Designing a minibinder against a Streptomyces helicase

A methionine on a beta strand sits at the center of this site, offering a binder both a backbone to pair with and a flexible, nonpolar side chain to surround. It belongs to a DEAD/DEAH box helicase family protein from Streptomyces, and the sequence used here may be one domain of it. None of these binders has been made or tested, so every structure and binding effect is a prediction.

Target sequence: MTSSGLWRHQAEADDAIFRGDRATGTGKTRLAAVSARRLVPRGRVGVMVPTLELLTQTVETWRAMGHQEPMIAVCSLGADPLLETLGVRCTTNPTQLALWASASGPVTIFATY

Starting minibinder, 63 residues: DNRFKKLLELIVKILGKRDFVIFVIDVEDEEEKKAALEVREEHDVTIIDLGNPKDDDDLEKAQ

Predicted structure:
Amino acid sequence: MTSSGLWRHQAEADDAIFRGDRATGTGKTRLAAVSARRLVPRGRVGVMVPTLELLTQTVETWRAMGHQEPMIAVCSLGADPLLETLGVRCTTNPTQLALWASASGPVTIFATY
Amino acid sequence: DNRFKKLLELIVKILGKRDFVIFVIDVEDEEEKKAALEVREEHDVTIIDLGNPKDDDDLEKAQ
Repeated sequence: MTSSGLWRHQAEADDAIFRGDRATGTGKTRLAAVSARRLVPRGRVGVMVPTLELLTQTVETWRAMGHQEPMIAVCSLGADPLLETLGVRCTTNPTQLALWASASGPVTIFATY
Repeated sequence: DNRFKKLLELIVKILGKRDFVIFVIDVEDEEEKKAALEVREEHDVTIIDLGNPKDDDDLEKAQ
């Protein structure tokens, strides 16, 4: 994980990391993005986070690192302007979630707990 | 809050029988940590807990 050099190659992005996640989640969201590609390169991925703010920051981080798979968010709002700007579909309905994730290709589901 | 386990099980069910991974981030509640371990064992799936402070220390030491 640390030998990949992702943090060093993005040294110019250090300010963005500090601004994007003042909680303990900056390295974790990058680690999750790298790990997802390694573990499930054609992957189906779930990410559970405690707040909508961290969910949005995580999506931004994953997009910045080149994740372009369909992304679906499970959050209490149902429609979030920030997530819509990021191209992420939002739902609180398990049936809709299952339908959106039923395609055979890659998908990442973000959910707040 | 029991929502955590039900949500995690829903995601496992939806991701299906293909290879997948689930990350849980910043889990501090011991009951939720326990629930994640239960789901991992009950469903034989890969769930990675990124709320562990020791893992965060390793990331920071990579400078």

That methionine is the target's Met48. The binder's first strand pairs with the backbone of target Arg44, Gly46 and Met48, while its first helix covers the methionine side chain. Just past the strand, binder Asp26 forms a salt bridge with Lys28, on a neighboring target helix. Each mutant is compared with the parent sequence, meaning the best design so far.

The first mutant, I48Y/Q63N, scores above the start and becomes the parent sequence. On the binder's second strand, Ile48 only grazes target Leu39, whereas the larger tyrosine rests against it. At the binder's tip, Gln63 has no lasting partner, but Asn63 hydrogen bonds to target Ser35 and touches Arg38. The binder's third helix also gains contacts, Leu59 with target Ser35 and Glu60 with target Leu31. This mutant alone cannot divide the credit between the substitutions.

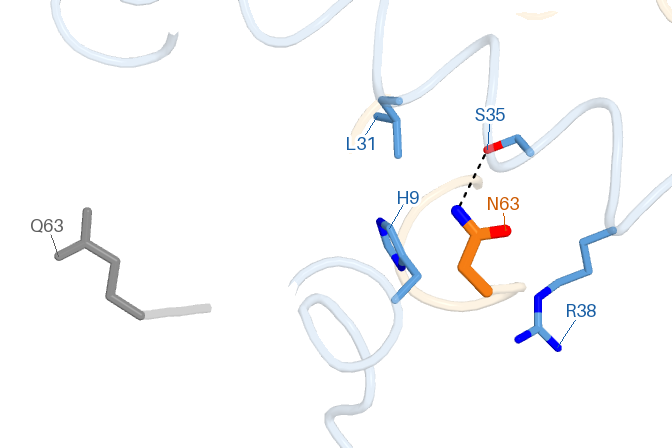
Q63N near target Leu31, Ser35 and Arg38, with the old side chain gray, the new one orange and target residues blue. Dashes in these pictures mark polar contacts in a single prediction; the text follows the consensus of the predictions, so the two can differ.

With L7F/R18W, computed binding goes down. In the first helix, Phe7 keeps the leucine's contacts with target Met48 and Ala111 but trades Tyr113 for Val74, and binder Ile11 loses Met48. In the following loop, Trp18 removes a positive charge beside target Arg44 and reaches Ser104. Poorer packing around the methionine may outweigh that relief, though either substitution could be responsible.

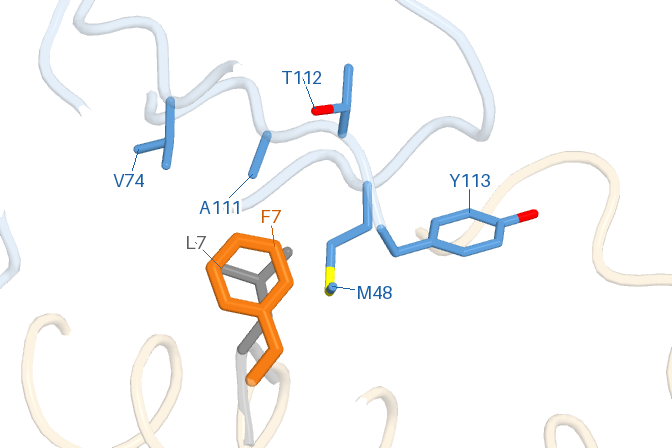
L7F among target Met48, Val74, Ala111 and Tyr113.

L59Y is disfavored by the calculation. Leu59, in the third helix, lies against target Leu31 and Ser35, while the tyrosine finds no stable contact. The binder shifts, and its Glu60 contact and Asn63 hydrogen bond disappear, suggesting that the ring fits poorly between the two helices.

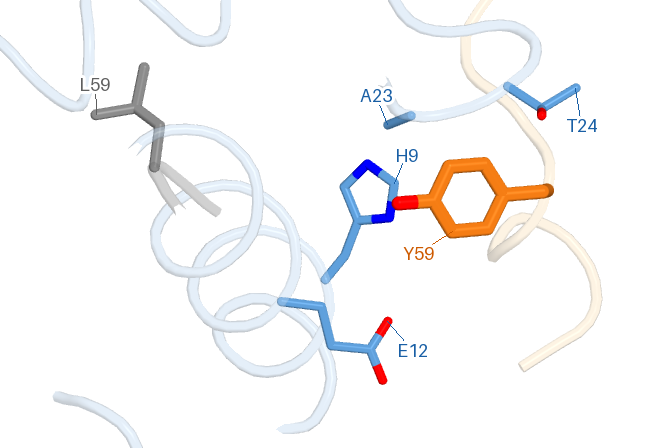
L59Y with target His9, Glu12, Ala23 and Thr24.

L8I/I25L scores far below the parent sequence. Position 8, in the first helix, still touches target Met48. On the first strand, Leu25 keeps its backbone hydrogen bonds and its contact with target Val49, but exchanges Lys28 and Val47 for Leu54, and the binder moves. Relocating a side-chain branch may be enough to unsettle the fit, although both substitutions do that.

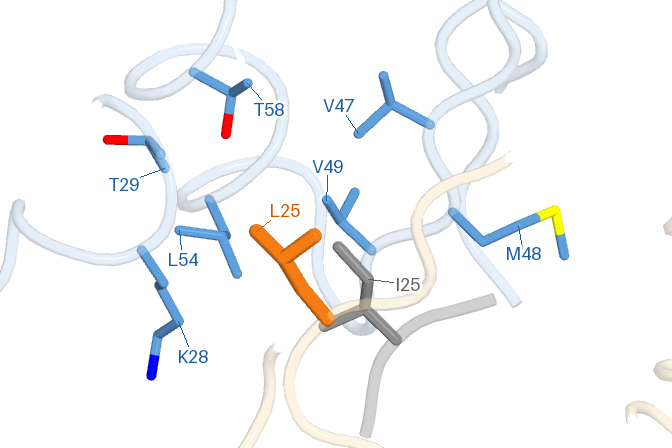
I25L beside target Lys28, Val47, Val49 and Leu54.

The modelled interaction gets weaker with Y48L. Leucine on the second strand hardly reaches target Leu39, and binder Leu59 and Glu60 lose their hold on the target helix. The tyrosine's reach may help seat this whole side of the binder.

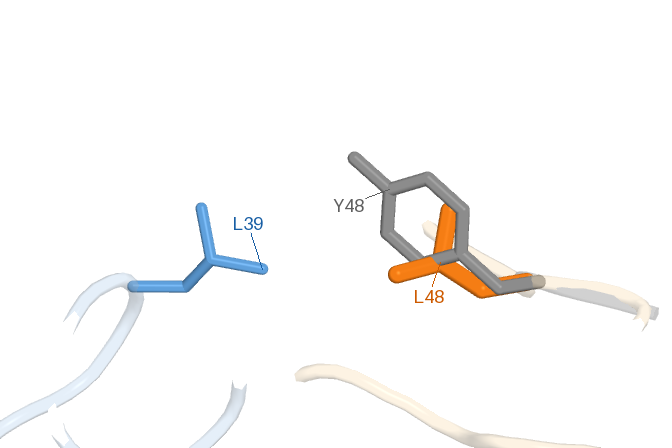
Y48L next to target Leu39.

For K61A, computed binding goes down. Neither lysine nor alanine at this third-helix position has a steady partner on the target. Neighboring Leu59 and Glu60 lose theirs, but the contacts do not explain why.

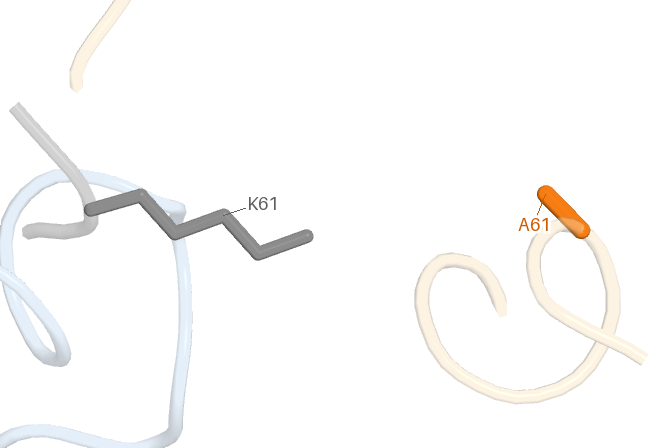
K61A on the binder, with no target residue close enough to draw.

R3D scores below the parent sequence. Arg3, early in the first helix, hydrogen bonds to the backbone of target Thr112, and the short, negative aspartate cannot donate such a bond. Binder Val21 picks up target Leu39 and Val40, which apparently does not offset that loss and others near the binder's C-terminus.

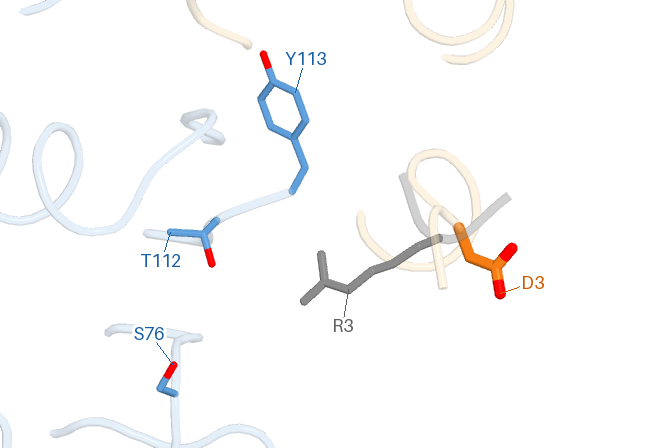
R3D near target Ser76, Thr112 and Tyr113.

G16L/D26G makes the modelled interaction much weaker. Loop position 16 has no lasting target contact in either form. Gly26 retains a backbone hydrogen bond to target Tyr113 but gives up the aspartate's salt bridge to Lys28 and its contact with Pro50, and the binder shifts. The missing charge pair is a plausible cause, although replacing Gly16 could also strain its loop.

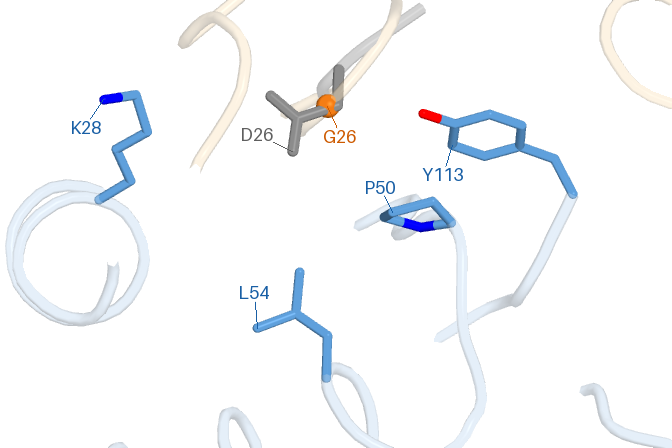
D26G with target Lys28, Pro50 and Tyr113.

L7P is strongly disfavored by the calculation. Leu7 spans target Met48, Ala111 and Tyr113, whereas proline reaches only the methionine. Proline also lacks the amide hydrogen that helices use for hydrogen bonding, so it may distort the first helix despite a few new contacts farther along it.

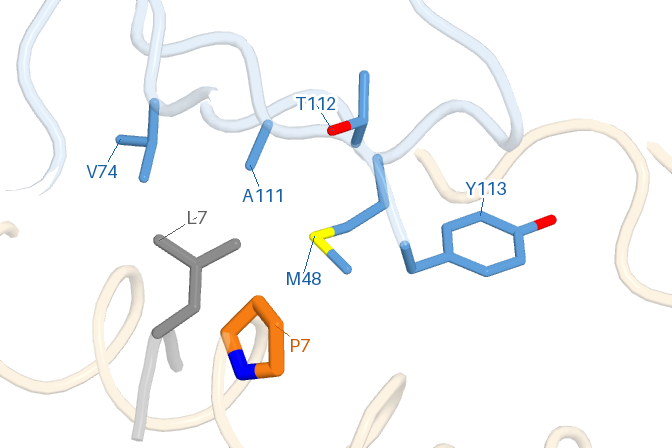
L7P facing target Met48, Ala111 and Tyr113.

With I11F/L15S, both in the first helix, computed binding goes down sharply. Phe11 adds target Gly46, Ile109 and Ala111 to its Met48 contact, but Ser15 loses the leucine's packing against Val45 and Ile109 and its backbone hydrogen bond to Arg44. The binder moves as well. The ring may crowd the interface, or the small polar serine may leave a nonpolar patch poorly covered.

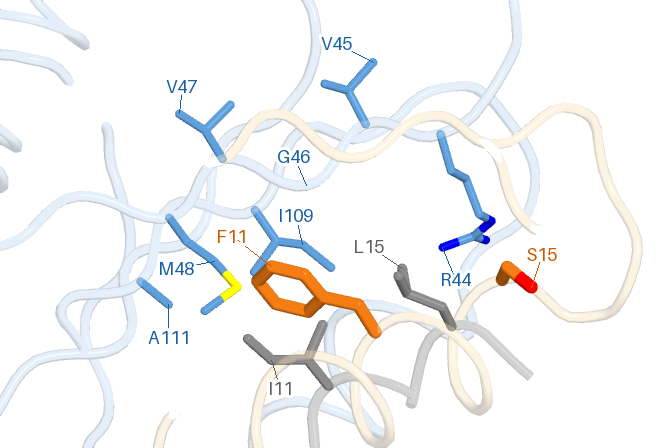
I11F/L15S near target Arg44, Val45, Met48, Ile109 and Ala111.

Y48I scores below the parent sequence. Back at its starting residue, this position only brushes target Trp7 and Leu39, and binder Leu59 and Glu60 again lose their contacts. Because Asn63 remains, this reversal isolates the tyrosine and shows that it contributes to predicted binding.

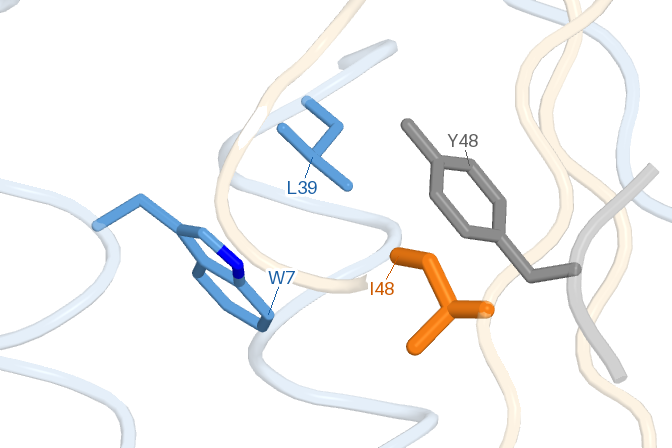
Y48I with target Trp7 and Leu39.

Under I25K, the modelled interaction gets much weaker. The lysine keeps the strand's backbone bonds and adds a hydrogen bond to target Thr29, but no longer lies against Lys28 or Val47. The binder shifts and its Asp26 salt bridge breaks. A positive charge so close to target Lys28 is a likely source of trouble.

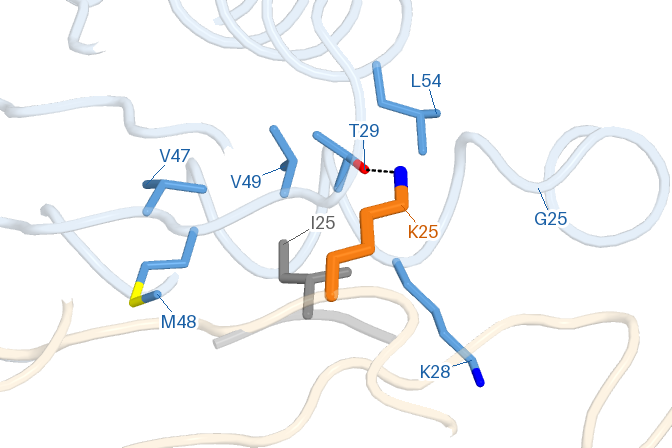
I25K among target Lys28, Thr29, Val47 and Val49.

L10S/L50V leaves computed binding about the same and is not kept. Ser10, in the first helix, gives up target Pro94, while Val50, on the second strand, holds Lys28 but loses Ala32. Binder Asp56 gains a contact with target Leu31. The lost packing seems either dispensable or compensated.

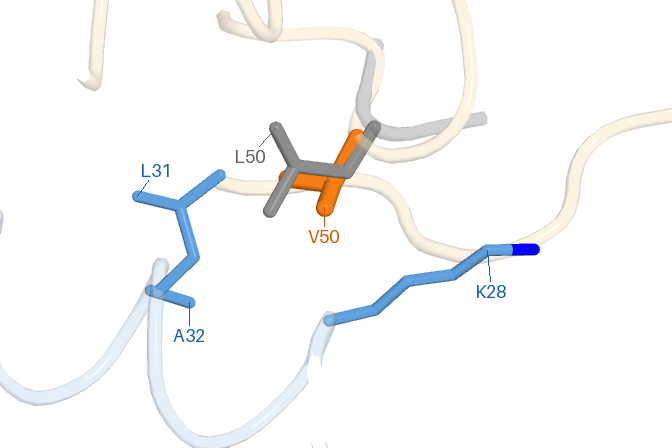
L50V beside target Lys28, Leu31 and Ala32.

D19P/I25F is disfavored by the calculation. Loop residue 19 stays at the fringe of target Val40, Gly43 and Arg44. Phe25 keeps the isoleucine's contacts and adds target Thr29, yet the binder shifts, its Asp26 loses the salt bridge and its Val27 side chain leaves target Tyr113. Making room for the ring may cost more than it gains, though the proline's effect is not separated out.

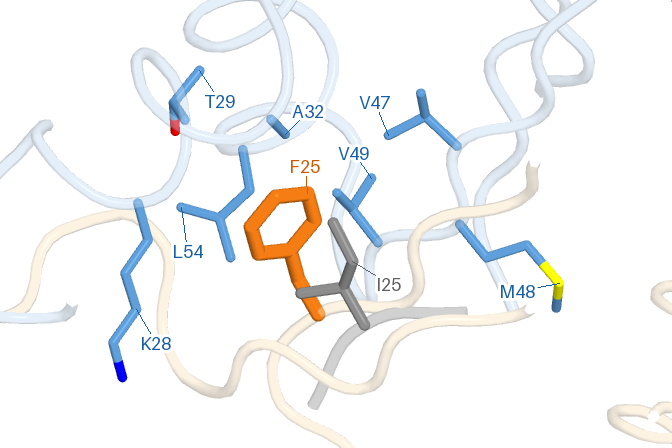
I25F near target Lys28, Thr29, Val47 and Val49.

F20V scores about level with the parent sequence, which stays as it is. Phe20, on the first strand, leans on target Arg44, while valine only skims it. Binder Arg18 also parts from Arg44, so reduced repulsion may balance the reduced packing.

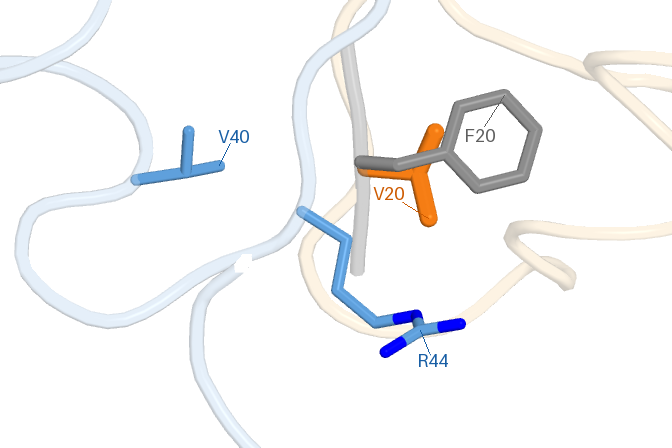
F20V with target Val40 and Arg44.

With A62L, computed binding goes up, and this mutant becomes the parent sequence. Ala62, in the third helix, scarcely reaches target Arg38. Leucine settles against Ser35, Arg38 and Leu39, and its backbone hydrogen bonds to Arg38. Binder Asn63 gains target Val34, while Leu59 lets go of Ser35. The larger nonpolar side chain appears to fill space that alanine leaves empty along the target helix.

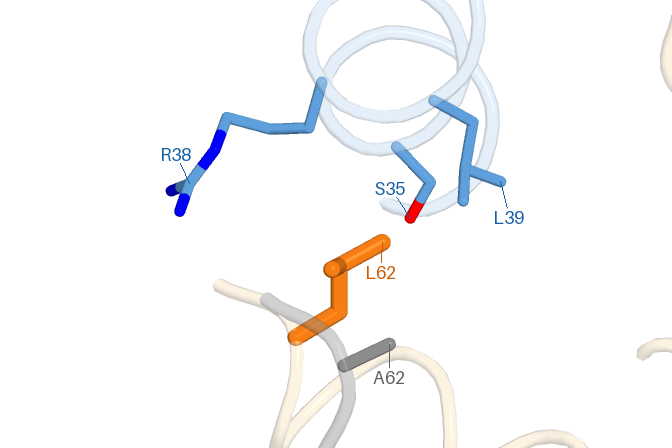
A62L beside target Ser35, Arg38 and Leu39.

D19P/F20S makes little difference to the modelled interaction and is not carried forward. Pro19 now touches target Val40 and forms a backbone hydrogen bond with Arg44, and Ser20 still contacts that arginine. Together with F20V, this suggests that binder position 20 does not need an aromatic ring.

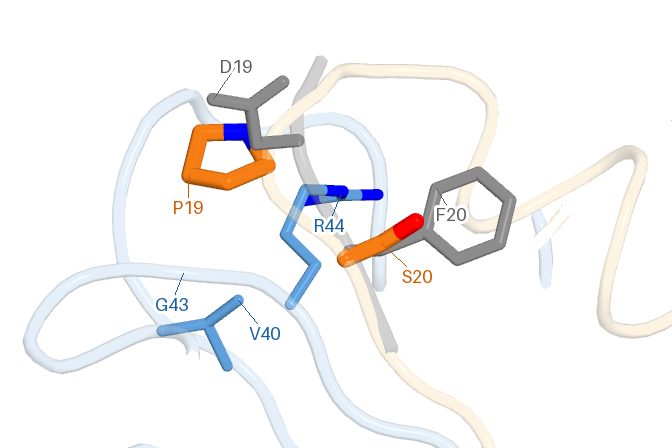
D19P/F20S near target Val40, Gly43 and Arg44.

V24I/I25E scores about the same as the parent sequence and is also left behind. On the first strand, Ile24 still touches target Met48. Glu25 keeps the backbone bonds and target Val49, trading packing against Lys28 for a hydrogen bond to Thr29. Lysine at this position makes that bond too, so the contrast suggests that a negative charge suits the neighborhood of Lys28 better. The comparison is imperfect, since this binder also carries Ile24 and Leu62.

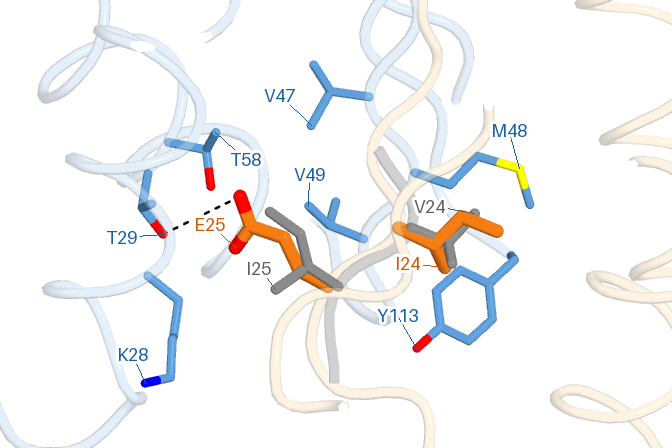
V24I/I25E with target Lys28, Thr29, Met48 and Val49.

D26W sends computed binding far down. The loop aspartate's salt bridge to target Lys28, contact with Pro50 and backbone bond to Tyr113 all vanish, and the tryptophan touches only target Trp7 as the binder shifts. Along with the glycine mutant, this points to the value of a small acidic side chain here.

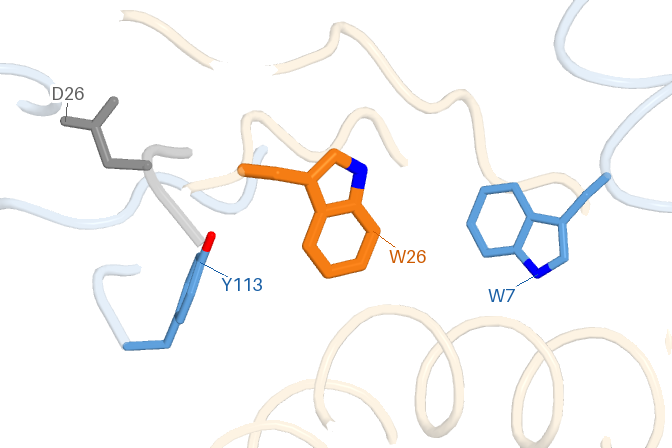
D26W with target Trp7 and Tyr113.

The best design overall is I48Y/A62L/Q63N, which scores far above the start and has a confidently predicted interface.

Final sequence: DNRFKKLLELIVKILGKRDFVIFVIDVEDEEEKKAALEVREEHDVTIYDLGNPKDDDDLEKLN

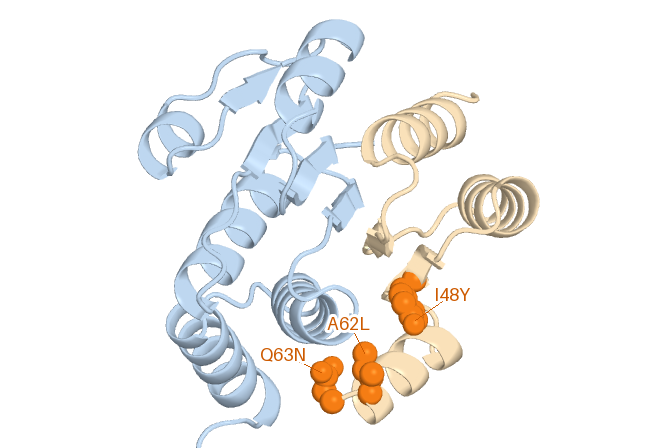
The final complex, with the target pale blue, the binder pale orange and the I48Y/A62L/Q63N side chains as orange spheres.

The predictions favor a binder that pairs a strand with the target's, through the backbones of binder Val21, Phe23 and Ile25, and surrounds target Met48 with nonpolar side chains, here Phe4, Leu7, Leu8, Ile11 and Val24. Binder Leu15 extends that surface to target Val45 and Ile109. Two polar anchors are preferred, Asp26 for target Lys28 and Arg3 for the backbone of target Thr112. Along the target helix, the calculation favors tyrosine at binder position 48 and leucines at 59 and 62. Asn63 adds a hydrogen bond there, though its own contribution is never isolated.

Binder positions 10, 19, 20 and 50 look more forgiving. Position 25 is selective, accepting isoleucine, or glutamate alongside Ile24, while mutants carrying leucine, phenylalanine or lysine there shift the binder and score lower. The predictions argue against proline at position 7, positive charge at 25, large rings at 26 or 59 and alanine at 61, and they suggest judging any new contact by what it displaces elsewhere.